Design review of a minibinder against KhpA

The starting design was a helical minibinder of 94 residues that laid its fourth and fifth helices across the strands of the RNA-binding protein KhpA from a Chloroflexota bacterium. All structures and outcomes here were computed, so each verdict reflects a predicted interface and not a measured affinity.

Target sequence: MRPRGFARAPIVPAADQFCLNVSRLVVGDPGNLRVSSVEGPNLVVIELSAPPDDIGRLVGRDGRTIGAVRVLADALAQRLGKRVIVDVQPVLRSNGPHG

Starting design: SPSEAEKVASMGLSEENRRRLAERLRYIVENFPADEAIDRMDRLFRMLAEKYGHPEFYRYLRLVKILRGIKDIEEKEGFLDGFARQIIEELEAQ

Predicted complex (target, then binder):
Amino acid sequence: MRPRGFARAPIVPAADQFCLNVSRLVVGDPGNLRVSSVEGPNLVVIELSAPPDDIGRLVGRDGRTIGAVRVLADALAQRLGKRVIVDVQPVLRSNGPHG
Amino acid sequence: SPSEAEKVASMGLSEENRRRLAERLRYIVENFPADEAIDRMDRLFRMLAEKYGHPEFYRYLRLVKILRGIKDIEEKEGFLDGFARQIIEELEAQ
């Protein structure tokens, strides 16, 4: 068993962990970065969630930072014959209710 | 797993409603073409997001938006199946 979230079959769990690890290097609050993924046979969607103040750091000027992340994630997934979509969004606060 | 069941319980759904949702998703995916299944899932998750407000339903809506945008039909169908299976497994976890 691998030491962290690599215990599962590797139909791109490495690309999502890669995205998380690299993104943590560029944000101000790395402990509140989250990653999740949804995997199909030919496509993986990776969701990166960051605190709103870190979205700009994650995206970078002209999208350069997230663009580099996407290129490398795609290269990792292509070794397994899959495309990757990396989606970036702020961590949403619960709208719940409070009520 | 107990921690997964605890996470699902924090979505505001009773154990029975989690089972009903899983059954509804399975029905949708098994009985409709991909584009119709996507539309039905969108309506379902919008209703659940409005009713419960839990962040996970908003995450599902974002994934539905990505899924609808997939142009390659084999990728769309495969992702739809993986997406639905993942949600169903999380709803049915103990």
């Amino acid at each position: 068993m691998r030491p962290r979230g690599f215990a599962r079959a590797p139909i791109v769990p490495a690309a999502d962990q890669f995205c998380l690890n690299v993104s943590r290097l560029v944000v101000g609050d790395p402990g509140n970065l989250r990653v999740s993924s949804v995997e199909g046979p030919n496509l993986v969607v990776i969701e990166l969630s960051a605190p709103p103040d870190d979205i700009g750091r994650l995206v970078g000027r002209d999208g350069r930072t997230i663009g580099a992340v996407r290129v490398l994630a795609d290269a990792l997934a292509q070794r397994l014959g899959k495309r990757v979509i990396v989606d970036v969004q702020p961590v949403l606060r619960s709208n719940g209710p409070h009520g | 797993s107990p921690s997964e069941a605890e996470k699902v319980a924090s979505m505001g759904l009773s154990e029975e409603n989690r089972r009903r949702l899983a059954e509804r998703l399975r029905y949708i995916v098994e009985n409709f073409p991909a584009d119709e299944a996507i539309d039905r899932m969108d309506r379902l998750f919008r209703m659940l997001a409005e009713k419960y407000g839990h962040p996970e339903f908003y995450r599902y809506l974002r994934l539905v938006k990505i899924l609808r945008g997939i142009k390659d039909i084999e990728e769309k169908e495969g992702f739809l199946d993986g997406f639905a299976r993942q949600i169903i497994e999380e709803l049915e976890a103990q």

In the middle of the interface, binder L63, I66, I70, F79 and F83 covered a hydrophobic patch formed by target V38, L43 and V45. Around it, binder R59 made a salt bridge with target E47 and a hydrogen bond to target S36, binder E75 paired with target R83, and binder Q86 hydrogen-bonded to the backbone of target S37. Binder R62 rested against target Q89, and binder P55 against target S94.

The first candidate changed E to M at position 75 and F to Y at position 79, and came out far behind in the prediction. In the fifth helix, binder E75 had paired with target R83, while binder F79 had covered the hydrophobic patch. The variant could not be placed reliably. Losing the charge or pushing a hydroxyl into a nonpolar contact could each have been responsible.

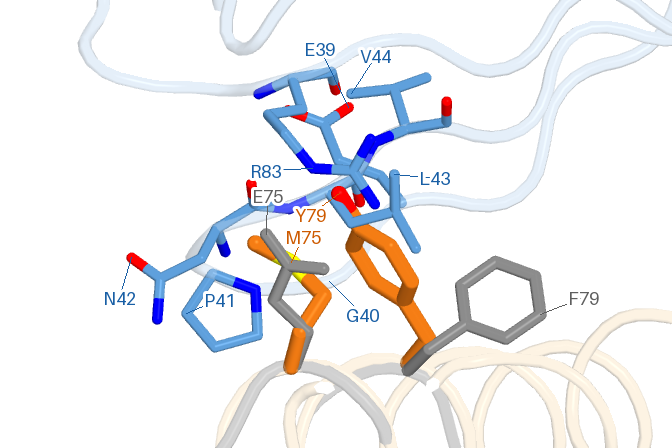
E to M at position 75 and F to Y at position 79, overlaid on the earlier pose, with old side chains gray, new ones orange and target residues including L43 and R83 blue. Here and below, any dashes link polar atoms that lie close in one sampled model; the description keeps to bonds found in a majority of the models.

With R to H at position 59 and F to R at position 83, predicted affinity fell steeply. Binder R59 had reached target S36 and E47 from the fourth helix, and binder F83 had lain against target V38. No dependable pose emerged. Histidine is shorter than arginine and mostly neutral, while the new arginine probably suited a valine neighbor poorly.

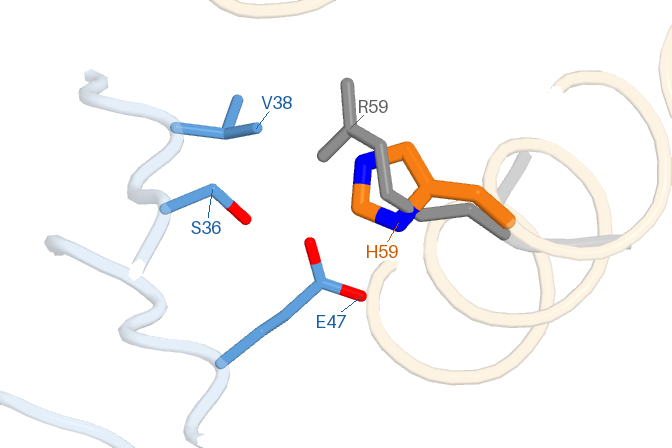
R to H at position 59, overlaid on the earlier pose beside target S36, V38 and E47.

Substituting I to L at position 66 and F to M at position 79 gave a much poorer predicted binder. Binder I66 had touched target V45 and D87, sharing the valine with binder F79. Both replacements were hydrophobic, yet the docking became uncertain, which suggests that side-chain shape mattered here as well.

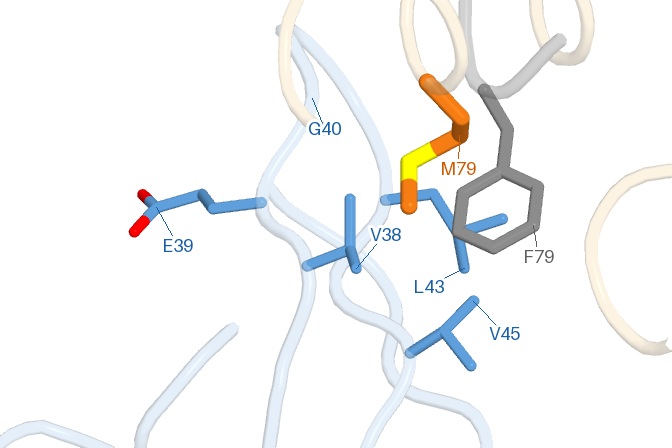
F to M at position 79, with target V38, L43 and V45.

The next candidate carried R to A at position 59 and E to D at position 75, and the modelled interface deteriorated badly. The original residues had formed salt bridges with target E47 and R83, respectively. Alanine has no charge, and aspartate keeps its charge on a shorter arm, so both pairings may have suffered, though there was no trustworthy pose to inspect.

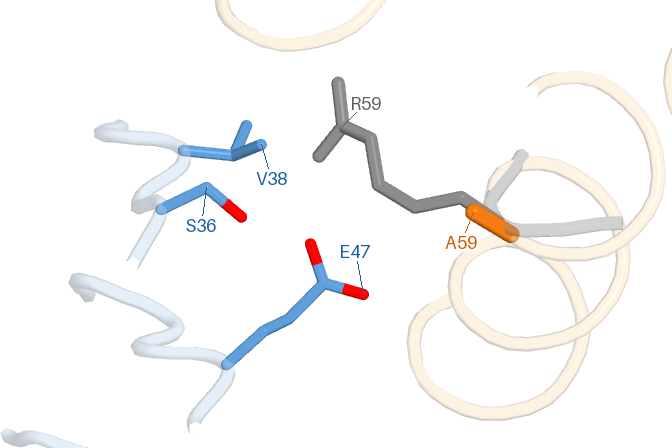
R to A at position 59, overlaid on the earlier pose near target S36 and E47.

Changing R to N at position 59 and L to H at position 63 was expected to make a far weaker binder. These neighbors on the fourth helix had both met target E47, and the leucine had also reached target V38. The variant found no settled position. Asparagine cannot supply a salt bridge, and histidine may have been too polar for the edge of the patch.

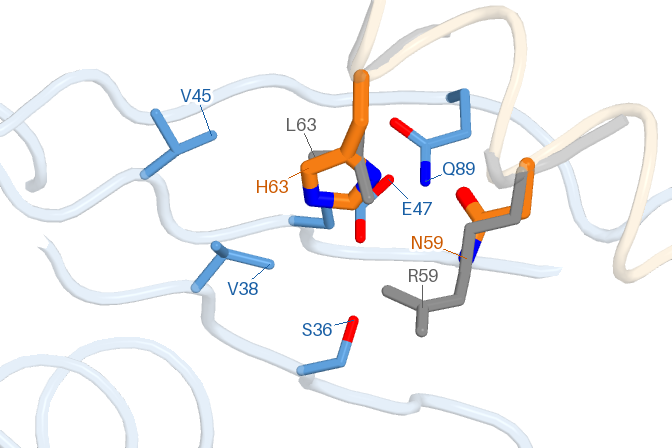
R to N at position 59 and L to H at position 63, overlaid on the earlier pose with target V38, V45 and E47.

A candidate with I to V at position 38 and G to N at position 53 came out behind in the prediction. Neither binder I38, in the third helix, nor binder G53, in a loop, had been in steady contact with the target, yet the placement became unreliable. The contacts did not explain this result.

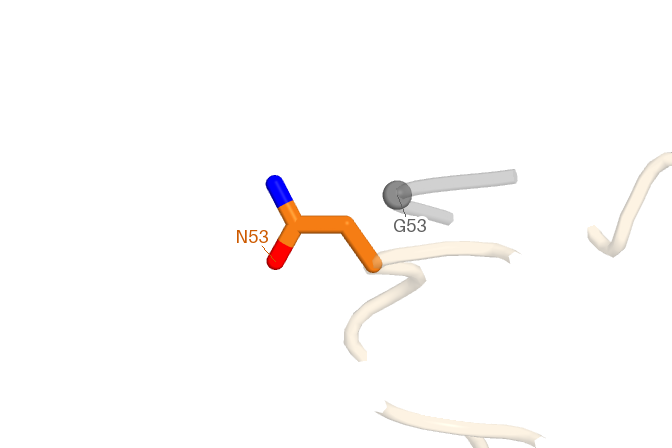
G to N at position 53, with no target residue near enough to be drawn.

Predicted affinity dropped sharply with L to F at position 63 and F to Y at position 79. Both original residues had leaned on target V38, and the variant had no well-defined pose. Extra bulk may have crowded the patch. Tyrosine at binder position 79 had again accompanied a large loss, though it was never tested alone.

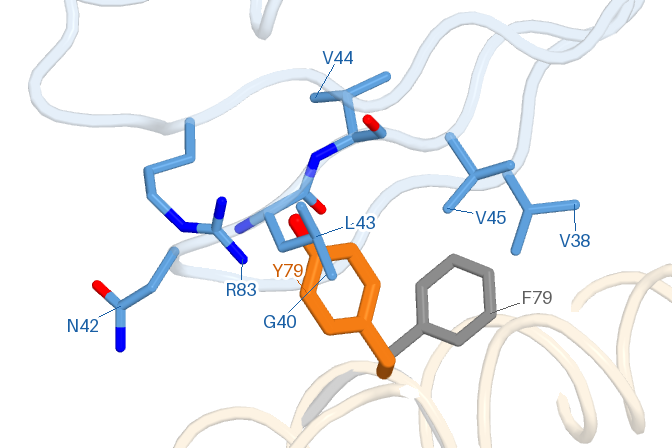
F to Y at position 79, overlaid on the earlier pose among target V38, L43, V45 and R83.

The pairing of P to L at position 55 with Q to S at position 86 was a far poorer predicted binder. Binder P55 had touched target S94, and binder Q86 had bonded to the backbone of target S37. The new arrangement was uncertain. Serine may have been too short to reach the strand, or removing proline may have altered the fourth helix.

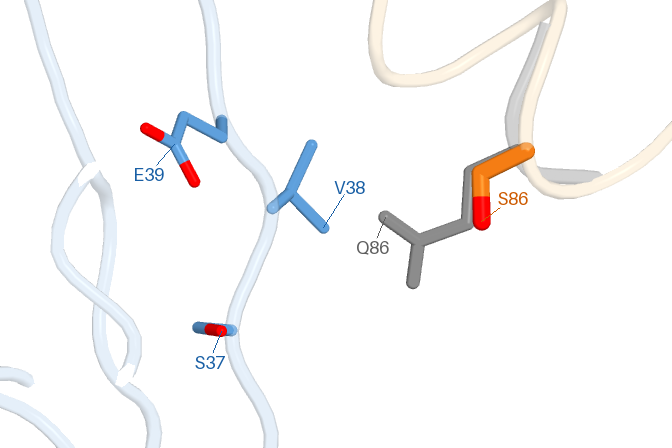
Q to S at position 86, overlaid on the earlier pose beside target S37, V38 and E39.

With A to L at position 34 and G to A at position 82, the modelled interface improved greatly. Binder position 34, in the third helix, had no steady target contact before or after. Binder G82 had grazed target V38 and E39, and alanine extended that light touch to target G40. Elsewhere, binder R62 gained a salt bridge with target D87 and a hydrogen bond to target Q89, while binder L63 left target V38.

Alanine favors a helix more than glycine does and may have steadied the fifth helix, while leucine may have improved the binder's internal packing. Their contributions could not be separated. Both were carried forward in the working design.

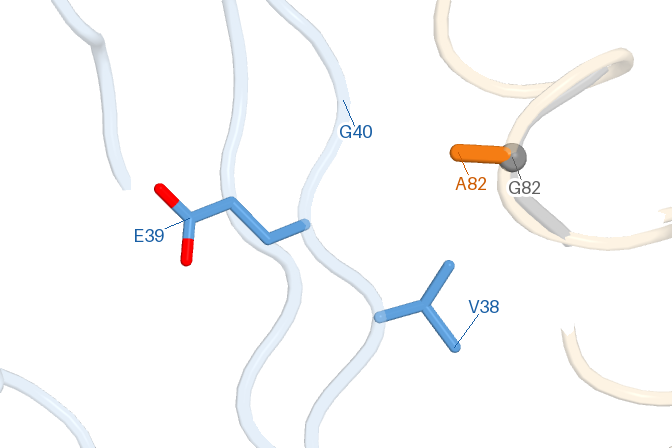
G to A at position 82, with target V38, E39 and G40.

On that background, I to Q at position 66 and F to M at position 79 came out far behind in the prediction. Binder Q66 kept contact with target V45 and D87 and added a hydrogen bond to the latter, but lost target I85. Binder M79 met the same patch as the phenylalanine had. Binder R62 switched its salt bridge from target D87 to E47, binder R59 lost its hold on that glutamate, and binder L63 regained target V38. The new contacts apparently did not make up for thinner hydrophobic packing and rearranged charge pairs.

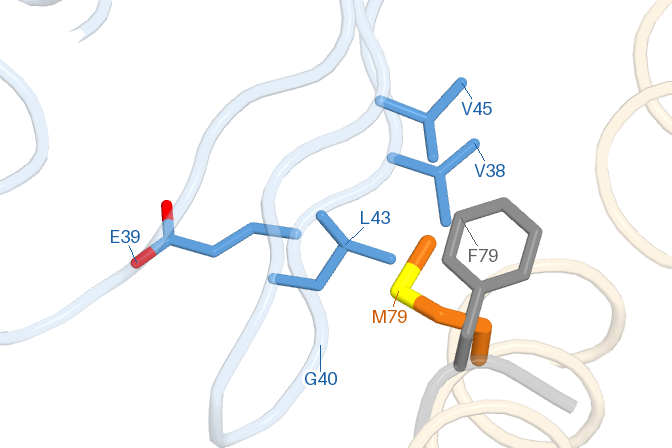
F to M at position 79, facing target V38, L43 and V45.

Substituting R to Y at position 59 and A to E at position 82 lowered predicted affinity greatly. Binder R59 had paired with target E47, and binder A82 had sat lightly against target V38, E39 and G40. No reliable pose remained. Tyrosine removed the positive charge, and the new glutamate may have been cramped or repelled by target E39.

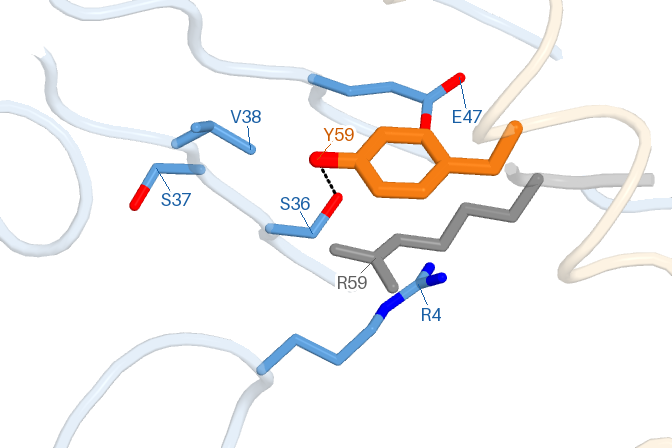
R to Y at position 59, with target residues including S36, V38 and E47.

A much weaker binder was also expected from R to Q at position 59 and A to V at position 82. Glutamine could not reproduce the salt bridge to target E47. Valine, branched and less suited to helices, may have fitted poorly where alanine had skimmed target V38 through G40. The docking was too uncertain to distinguish these explanations.

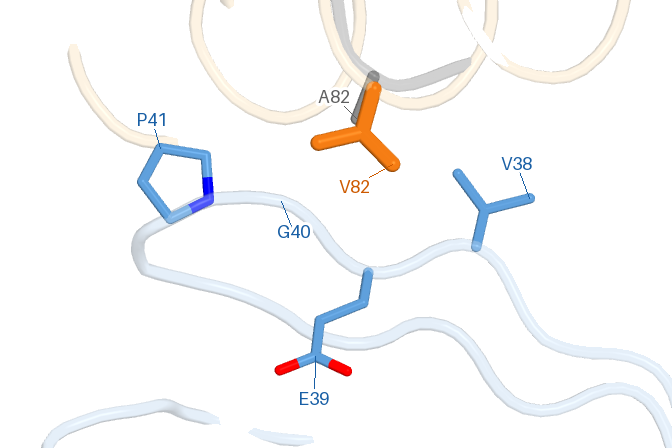
A to V at position 82, overlaid on the earlier pose beside target V38 through P41.

The candidate combining I to K at position 66 with A to L at position 82 was a far poorer predicted binder. Binder I66 had lain against target V45, I85 and D87. Lysine might in principle have paired with the aspartate, but no convincing pose formed. A charge beside hydrophobic residues, or a bulky leucine where alanine had sufficed, could account for the loss.

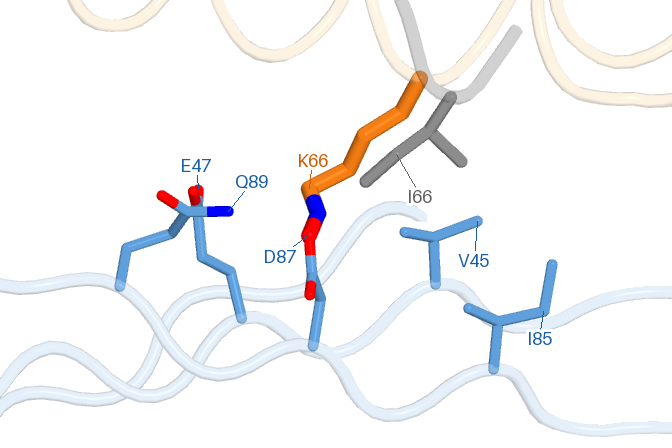
I to K at position 66, with target V45, E47, I85 and D87.

After G to S at position 78 and F to K at position 83, the modelled interface deteriorated severely. Binder G78 had brushed target G40 and P41, where even a small side chain may have lacked room. Lysine replaced the aromatic cover over target V38 with a flexible, charged chain. The variant could not be positioned with any certainty.

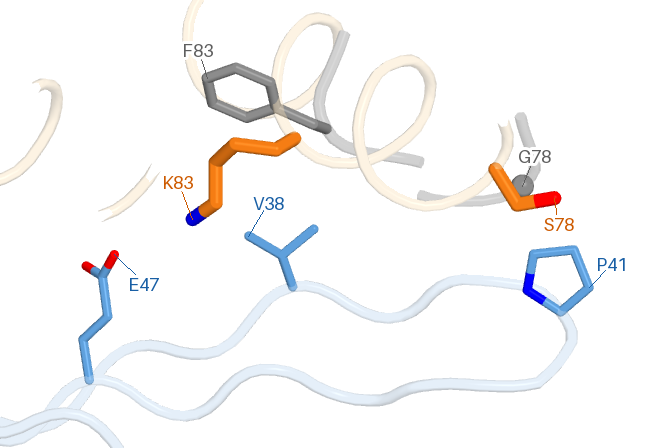
G to S at position 78 and F to K at position 83, with target V38, P41 and E47.

Changing R to V at position 59 and I to V at position 70 put the candidate far behind in the prediction. The binder adopted a different pose, in which its V59 lay against target G67 and A68 instead of E47. Binder position 70, in a loop, lost target L43 and found no steady replacement. Removing the salt bridge may have freed the binder to settle elsewhere.

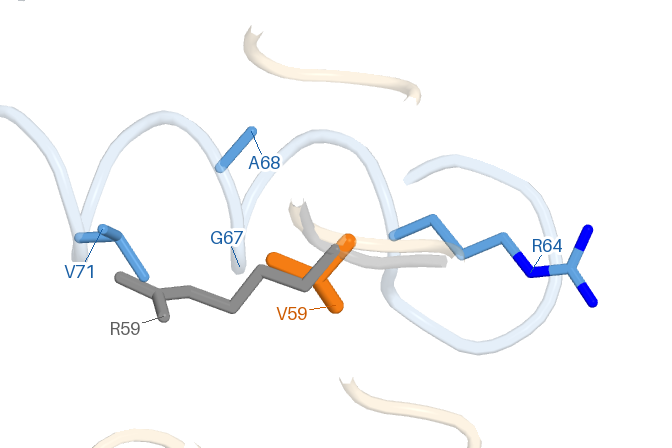
R to V at position 59, with the old binder overlaid on the new pose near target R64, G67, A68 and V71.

With R to K at position 59 and F to M at position 79, predicted affinity fell. Binder K59 touched target S36 but did not pair with target E47, while binder M79 stayed on the hydrophobic patch. The pose shifted, and binder L63 lost target E47. Binder R62 took up that glutamate, giving up its bonds to target D87 and Q89. Lysine may have lacked arginine's reach, although the same salt bridge switch had accompanied binder M79 before, so the methionine may have contributed.

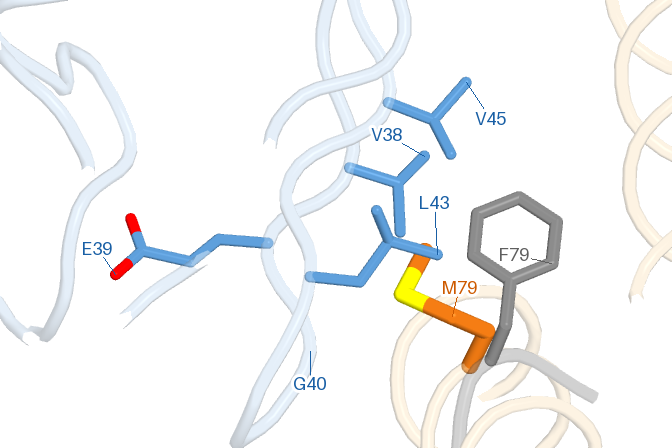
F to M at position 79, beside target V38, L43 and V45.

A candidate carrying I to V at position 70 and Q to N at position 94 came out ahead in the prediction. Binder V70 kept the contact with target L43, and binder position 94, at the chain's end, had no steady target contact in either form. Binder P55 gained a contact with target L92, while binder R62 lost its hydrogen bond to target Q89. These changes did not clearly explain the gain or assign it to either substitution. Since valine was tolerated here, the earlier loss involving it more likely arose from R to V at position 59. Both new substitutions entered the working design.

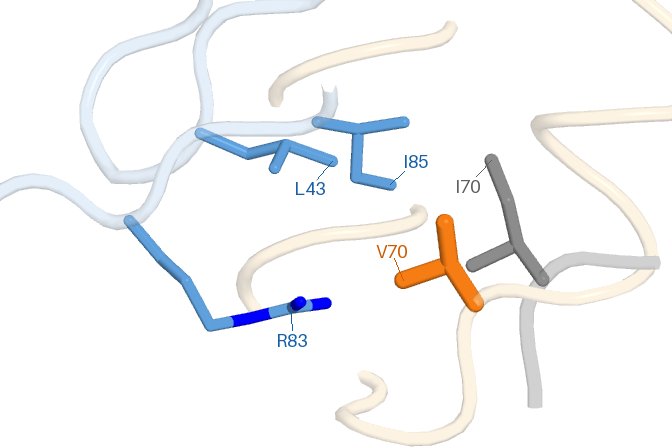
I to V at position 70, with target L43, R83 and I85.

That design was the best overall, with a confidently modelled interface and a predicted affinity far above the start. It carried A to L at position 34, I to V at position 70, G to A at position 82 and Q to N at position 94.

Final design: SPSEAEKVASMGLSEENRRRLAERLRYIVENFPLDEAIDRMDRLFRMLAEKYGHPEFYRYLRLVKILRGVKDIEEKEGFLDAFARQIIEELEAN

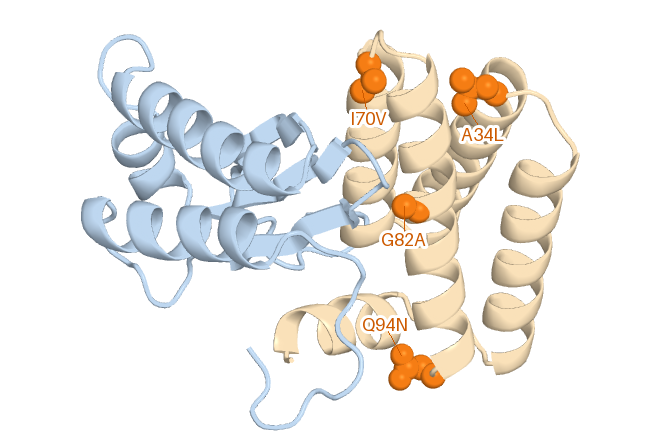
The whole final complex, with the target pale blue, the binder pale orange and side chains that differ from the start as orange spheres.

The predictions favored a binder that covered target V38, L43, V45 and I85 with closely fitting hydrophobic side chains. On the binder, that meant phenylalanine at 79 and 83, isoleucine at 66, leucine at 63 and valine or isoleucine at 70. Around this center they favored long polar side chains, with binder R59 paired to target E47, binder R62 to target D87, binder E75 to target R83, and binder Q86 to the backbone of target S37. Facing target V38 through P41, small binder residues did best, namely glycine at 78 and alanine at 82, the latter introduced together with leucine at 34.

The predictions disfavored candidates that replaced binder R59, even with lysine, or exchanged binder F79 for tyrosine or methionine. They also went against polar or charged residues over the hydrophobic patch and anything larger than alanine at binder position 82. Because every substitution was tested in a pair, these preferences are inferences, best supported at binder positions 59, 79 and 82, where the pattern recurred with different partners.